Variants of a minibinder against a bacterial cupin domain-containing protein

The starting design, a 73-residue minibinder with four helices, rested its first and fourth helices on strands and loops of its target, a bacterial cupin domain-containing protein. All structures and binding outcomes were predicted by computation; none was measured.

Target sequence: MRRPGRHESRPCSPSLSTRKIARPTARGSSAMTKMQTKAPAKAKPSAKSKAKAPTYAIETRKTAPQIKGRRAFFKYQDLGVEAASGGAMRAIVTSATKGMSKETGWHYHVCESQFLYMIKGWVDLEMADGTRHRVKAGQTMFIPGGLPHNEIATSDVFELIEVCVPSNMGTVPCDPPAGR

Starting binder sequence: MMTFEEFKAEVKRILELNAKFQPGDGEQNLELFEEHMTDEDMQYYYDEYLASGNLIRTVAAIFNEDDQLRDAQ

Folding the sequences together gives this model.
Amino acid sequence: MRRPGRHESRPCSPSLSTRKIARPTARGSSAMTKMQTKAPAKAKPSAKSKAKAPTYAIETRKTAPQIKGRRAFFKYQDLGVEAASGGAMRAIVTSATKGMSKETGWHYHVCESQFLYMIKGWVDLEMADGTRHRVKAGQTMFIPGGLPHNEIATSDVFELIEVCVPSNMGTVPCDPPAGR
Amino acid sequence: MMTFEEFKAEVKRILELNAKFQPGDGEQNLELFEEHMTDEDMQYYYDEYLASGNLIRTVAAIFNEDDQLRDAQ
């Protein structure tokens, strides 16, 4: 039975130092030098998955494969980083030719880190501290997980690279900051 | 700091909000969480949360584990 999740979401504390998460099945209390002999069994599905260590990827920005993304009015291209890193990182090109039709709404991301490099055009952002910023070509932006923000507008044509750590970034809508 | 039970409830709430916003991947993350995360797993993540003080980063690690389960290709 699913419960109806109709709460206001509430981000927590800001970023923290870099900490590698290793294995989930921690046993009890403490120091995990190492799981016994686990071979987490690459997931059991029959797949012939790639069983090898992370590797490298090289892609050409303009021709990289298109993938599905969160916003219908943007185009998203995969740069091969998620597969090559084994899920440690994702990098995509996000672009548009007609901009966005309205604000995205206030939200935060479930991730450790999100990094953006603006290649062309601009994006206007509102941040939880009440400030607004136009991020233009040549500029970058780092957004830690849990930090509320709202994309207000873009140029009609824009292009950026977005990097997420780890690769599976969640998005959680939230209320505007107090006083909005 | 939240208690262990409060932590588990809050993590689930965040997963539910994400699932509603991202019906494909988010719903699958929630389903995998409900099917595979034991109290022992959640104790591991709770200890990470206590050490870091960062709930959202901890939930991100849980998302990453779900994605690895889903993405066995």

Binder Leu17, Asn18, Phe21 and Gln22 lined the target strand from Thr171 to Pro173. Helix 4 crossed target Tyr108 to Glu112 and the loop around Asn168, ending near Glu82. Each step mutated the running best binder and was compared with it.

Step 1 combined p.Gln22Glu, p.Leu55Phe and p.Asn64Ala. Loop residue Gln22 had hydrogen-bonded to the backbone of target Thr171; in helix 4, Leu55 lacked a steady partner and Asn64 touched target Pro166. The ranking hardly changed. Glu22 still bonded to Thr171 and formed a salt bridge with target Arg70, perhaps offsetting the lost Pro166 contact.

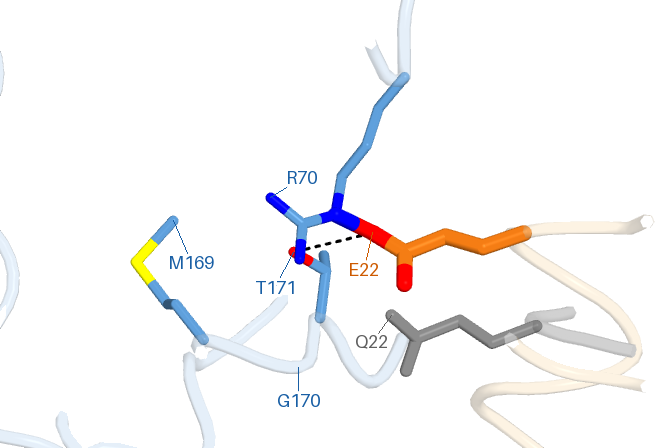
Mutation p.Gln22Glu (old side chain gray, new orange) with target Arg70 and Thr171 (blue). These views use one predicted model apiece and draw its polar contacts as dashes; the discussion ignores those that don't recur across predictions.

Step 2, p.Phe63Pro, replaced a helix 4 ring lying against target Val110, Asn168 and Gly170. The variant ranked about the same. Pro63 only grazed Asn168, but the binder shifted, and new contacts from its Asn18, Asn64 and Asp67 may have compensated.

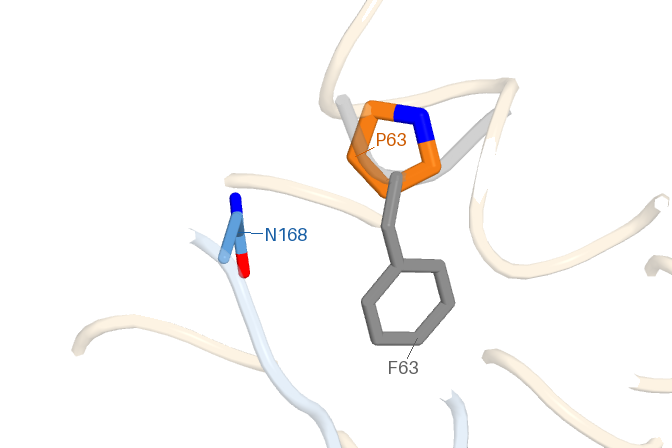
Mutation p.Phe63Pro with target Asn168, the old binder overlaid on the new pose.

Step 3 made p.Leu55Thr, at a helix 4 position without steady target contact. It ranked worse. Thr55 found no partner either; its branched side chain, less suited to helices, may have unsettled this one.

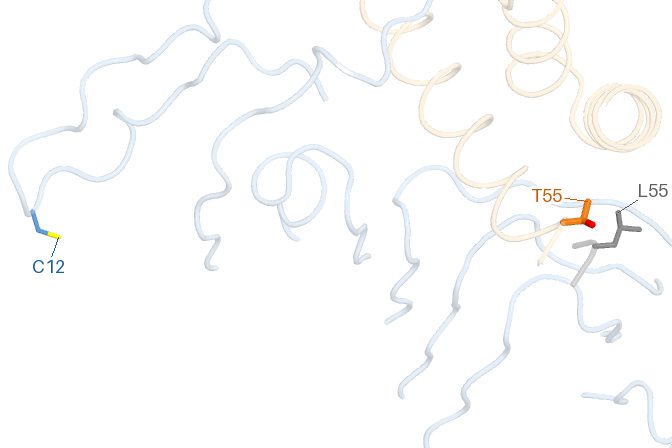
Mutation p.Leu55Thr with target Cys12.

Step 4, p.Asp41Ile, changed a helix 3 residue that had no lasting target contact. This design ranked better and became the running best. Ile41 made no steady contact either, suggesting an indirect effect: in the shifted pose, binder Asn64 and Arg70 engaged target Asn168.

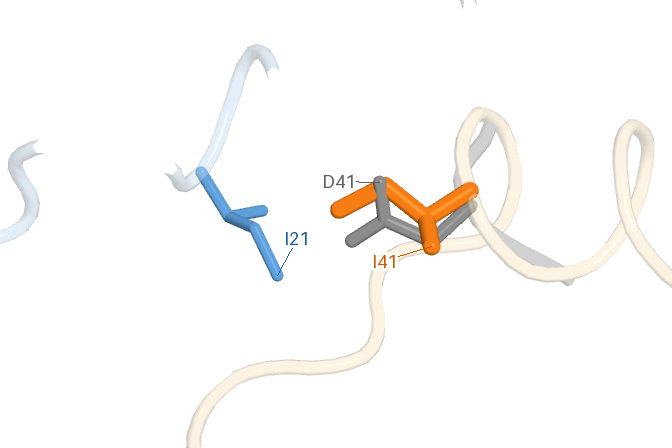
Mutation p.Asp41Ile with target Ile21, the old binder overlaid.

Step 5 joined p.Gln28Thr, p.Ala60Leu and p.Asp71Tyr. Of the old residues, only Ala60 in helix 4 had steady contacts, with target Val110 and Cys111. The result ranked far worse. Leu60 additionally reached target Glu112 and Pro166, while binder Ile56, Arg57 and Asn64 lost contacts. Leucine may have wedged the helix away, although its effect was not isolated.

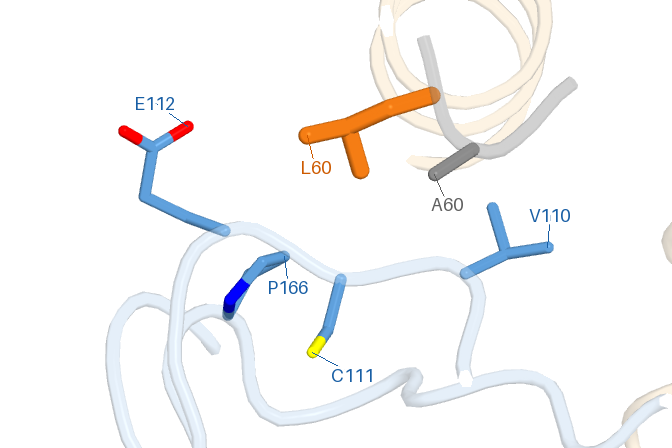
Mutation p.Ala60Leu with target Val110, Cys111, Glu112 and Pro166.

Step 6, p.Asp71Arg, reversed a charge at the end of helix 4, where the aspartate had no steady partner. The variant ranked better and was carried forward. Arg71 formed a salt bridge with target Glu82, hydrogen-bonded to Ser167 and lay against Gly86 and Gly87. A long, positive side chain probably suited this acidic spot.

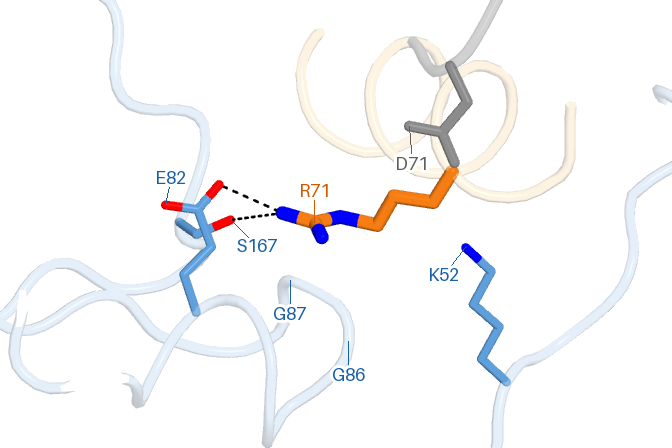
Mutation p.Asp71Arg with target Glu82, Gly86, Gly87 and Ser167, the old binder overlaid.

Step 7 combined p.Ile41Val, p.Asp67His and p.Leu69Arg. Ile41 had brushed target Pro45, Asp67 had contacted target Ser167 and Asn168 near Glu82, and Leu69 had rested on target Ala47. Together they ranked far worse. His67 hydrogen-bonded to Glu82 and Ser167, and Val41 met Pro45, but Arg69 scarcely reached Ala47 and binder Asn29 lost its bond to Asn168. No single mutation could be blamed.

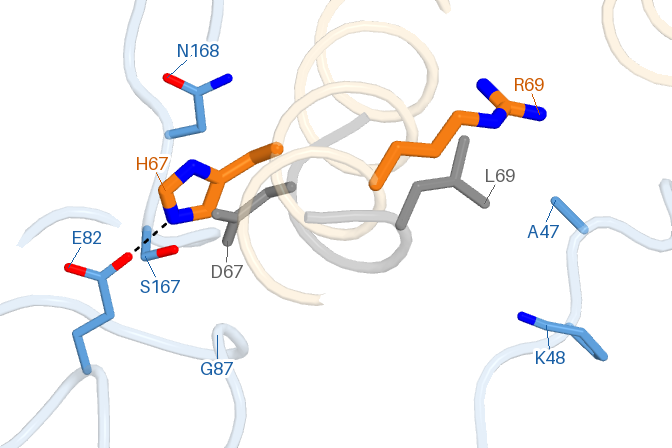
Mutations p.Asp67His and p.Leu69Arg with target Ala47, Glu82, Ser167 and Asn168.

Step 8, p.Asn64Gly, removed the side chain resting on target Pro166. The design ranked worse. Little of that contact survived, and binder Arg71 lost its bond to target Ser167. Glycine's flexibility may have loosened helix 4.

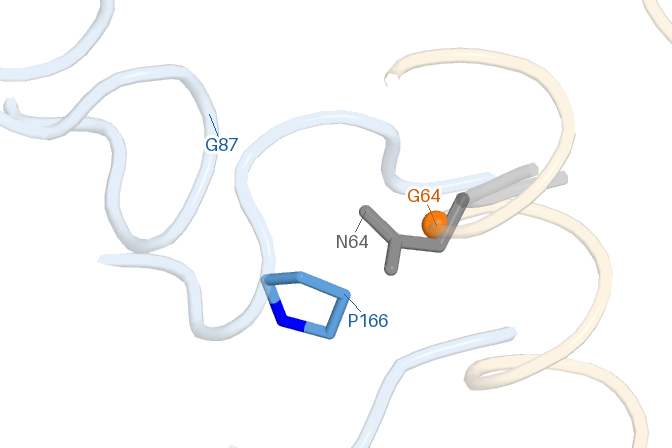
Mutation p.Asn64Gly with target Gly87 and Pro166.

Step 9, p.Asn18Tyr, replaced the helix 1 amide bonded to the backbone of target Thr171. It ranked worse than the running best. Tyr18 lay against target Gly170 and Thr171 without that hydrogen bond, and binder Gln22 lost its own. Packing apparently could not substitute for polar pairing with the strand.

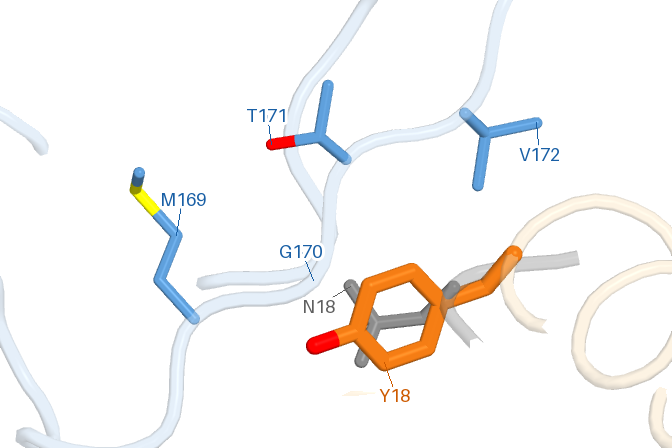
Mutation p.Asn18Tyr with target Gly170 and Thr171.

Step 10 introduced p.Asn54His at a loop position with no regular target partner. The ranking was essentially unchanged. His54 also stayed out of the interface, which probably explained the tolerance.

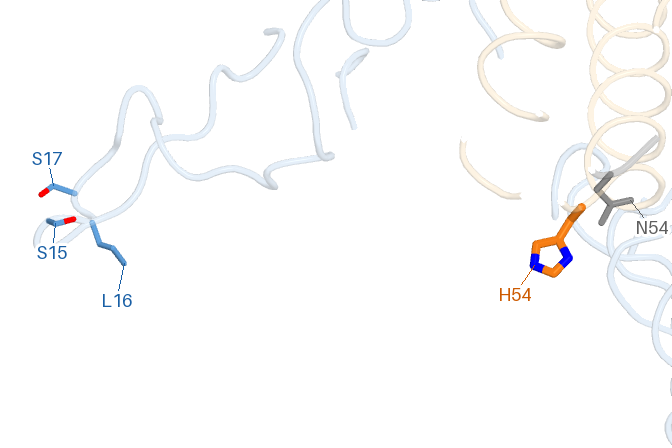
Mutation p.Asn54His with target Ser15, Leu16 and Ser17.

Step 11 combined p.Phe21Ala, p.Asp66Leu and p.Asp67Gly. Phe21 had touched target Arg70, Thr171 and Pro173; Asp66 had no steady partner; Asp67 had contacted target Ser167 and Asn168 near Glu82. The trio ranked better and was kept. Ala21 retained Thr171 and Pro173, Leu66 and Gly67 skimmed Asn168, and binder Arg70 gained a hydrogen bond to it. Relief of repulsion between Asp67 and Glu82 was plausible, but no mutation was tested alone.

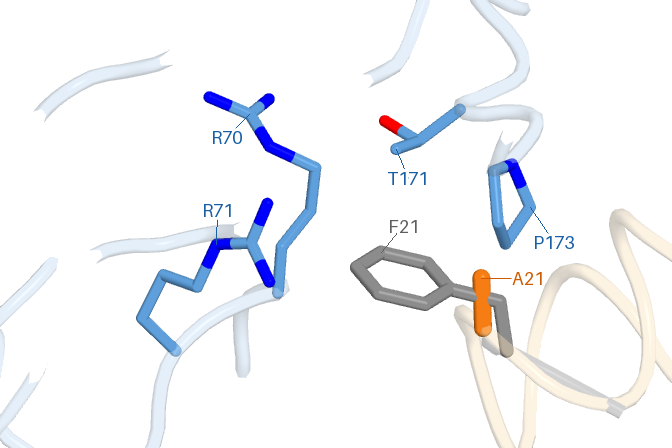
Mutation p.Phe21Ala with target Arg70, Thr171 and Pro173.

Step 12, p.Tyr44Phe, took the hydroxyl from a helix 3 ring lying on target Lys44 and Pro45. The variant ranked about level. Phe44 made only glancing contacts, including one with Pro45, suggesting that close packing here mattered little.

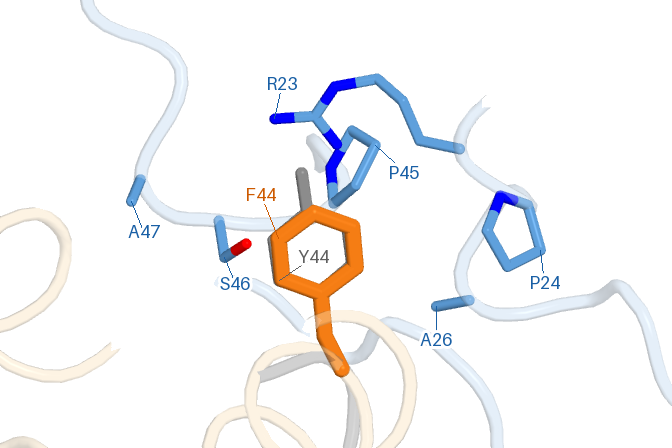
Mutation p.Tyr44Phe with target Arg23, Pro24 and Pro45, the old binder overlaid.

Step 13, p.Asn64His, changed the residue touching target Pro166. There was no clear difference in rank. His64 preserved that contact, so histidine seemed an adequate substitute.

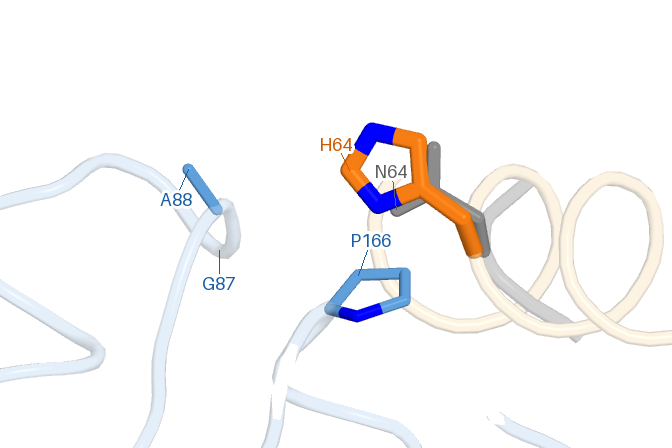
Mutation p.Asn64His with target Gly87, Ala88 and Pro166.

Step 14, p.Asn18Ile, exchanged the amide bonded to target Thr171 for a hydrophobic group. The result ranked worse. Ile18 touched target Val110, Gly170 and Val172, but its side chain could not hydrogen-bond. As with tyrosine, the missing bond was the likely cost.

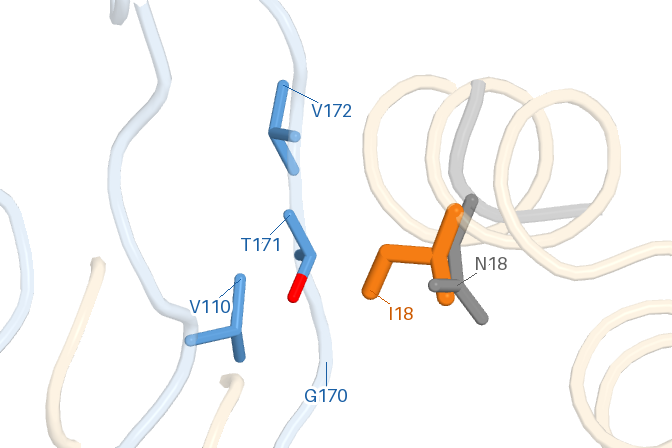
Mutation p.Asn18Ile with target Val110 and Gly170 to Val172, the old binder overlaid.

Step 15, p.Gln22Thr, shortened a loop residue that touched target Arg70 and bonded to the Thr171 backbone. The ranking stayed much the same. Thr22 kept only the Arg70 contact, implying that this second bond to the strand was dispensable.

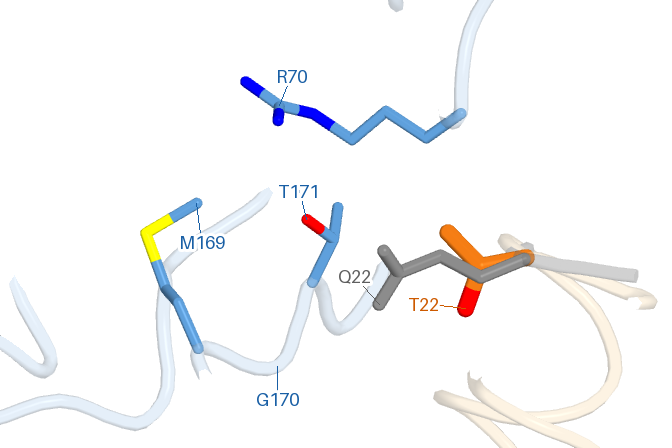
Mutation p.Gln22Thr with target Arg70 and Thr171.

Step 16 made p.Ile41Leu, where isoleucine now rested on target Pro45. The two designs ranked about equally. Leu41 covered the same proline, which apparently accepted either hydrophobic shape.

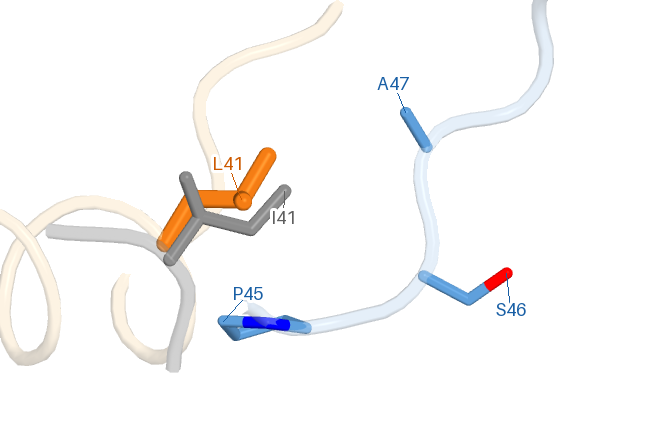
Mutation p.Ile41Leu with target Pro45, Ser46 and Ala47.

Step 17, p.Gly67Ser, added a small side chain where helix 4 lightly met target Asn168. This variant ranked far worse. Ser67 settled against Asn168, and binder Arg70 lost its hydrogen bond there. Serine may have obstructed that bond, though the contacts did not explain so large a drop.

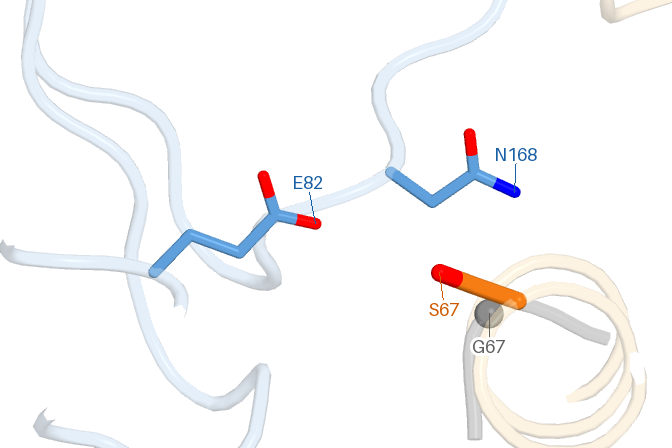
Mutation p.Gly67Ser with target Glu82 and Asn168.

Step 18 combined p.Asn29Tyr, p.Tyr44Arg and p.Asp47Asn. Asn29 in helix 2 had bonded to target Asn168; in helix 3, Tyr44 had touched target Lys44 and Pro45, and Asp47 had formed a salt bridge with target Lys42. The combination ranked far worse. Tyr29 still bonded to Asn168, but Arg44 and Asn47 had no steady partners, and binder Glu40 and Ile41 left Pro45. The lysine-rich loop may have repelled a more positive helix 3, although the mutations were not separated.

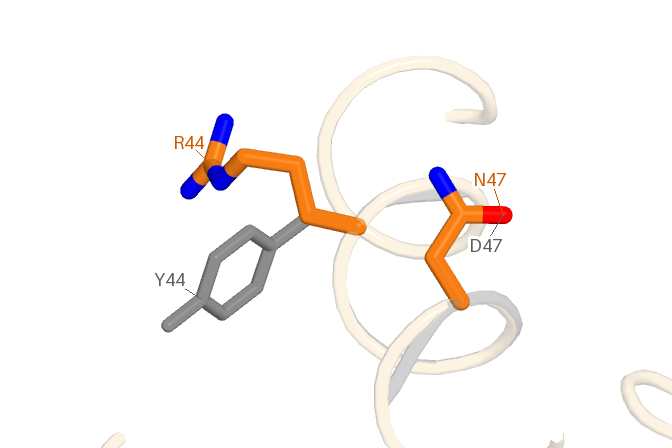
Mutations p.Tyr44Arg and p.Asp47Asn, the old binder overlaid.

The best design overall came from step 11 and carried p.Phe21Ala, p.Asp41Ile, p.Asp66Leu, p.Asp67Gly and p.Asp71Arg. It ranked far better than the start, and its interface was predicted with confidence.

Final binder sequence: MMTFEEFKAEVKRILELNAKAQPGDGEQNLELFEEHMTDEIMQYYYDEYLASGNLIRTVAAIFNELGQLRRAQ

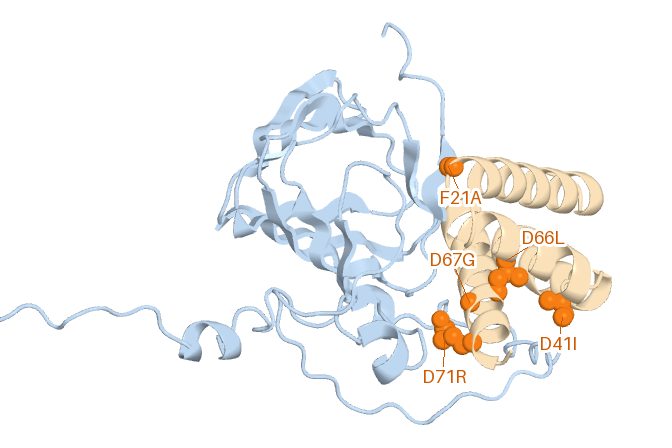
The final complex, with the target pale blue, the binder pale orange and side chains differing from the start as orange spheres.

The predictions favored a binder with asparagine at position 18, bonded to the backbone of target Thr171, and arginine at 71, paired with target Glu82. Between them, binder Ile56, Val59, Ala60 and Phe63 covered the patch around target Tyr108 and Val110, although the ring at 63 was replaceable. They also favored isoleucine or leucine at 41 beside target Pro45, asparagine or histidine at 64 on target Pro166, and glycine at 67 next to target Asn168. They disfavored tyrosine or isoleucine at 18, threonine at 55, glycine at 64 and serine at 67. Combined mutations argued, less certainly, against bulk at 60 and against added positive charge facing target Lys42 and Lys44.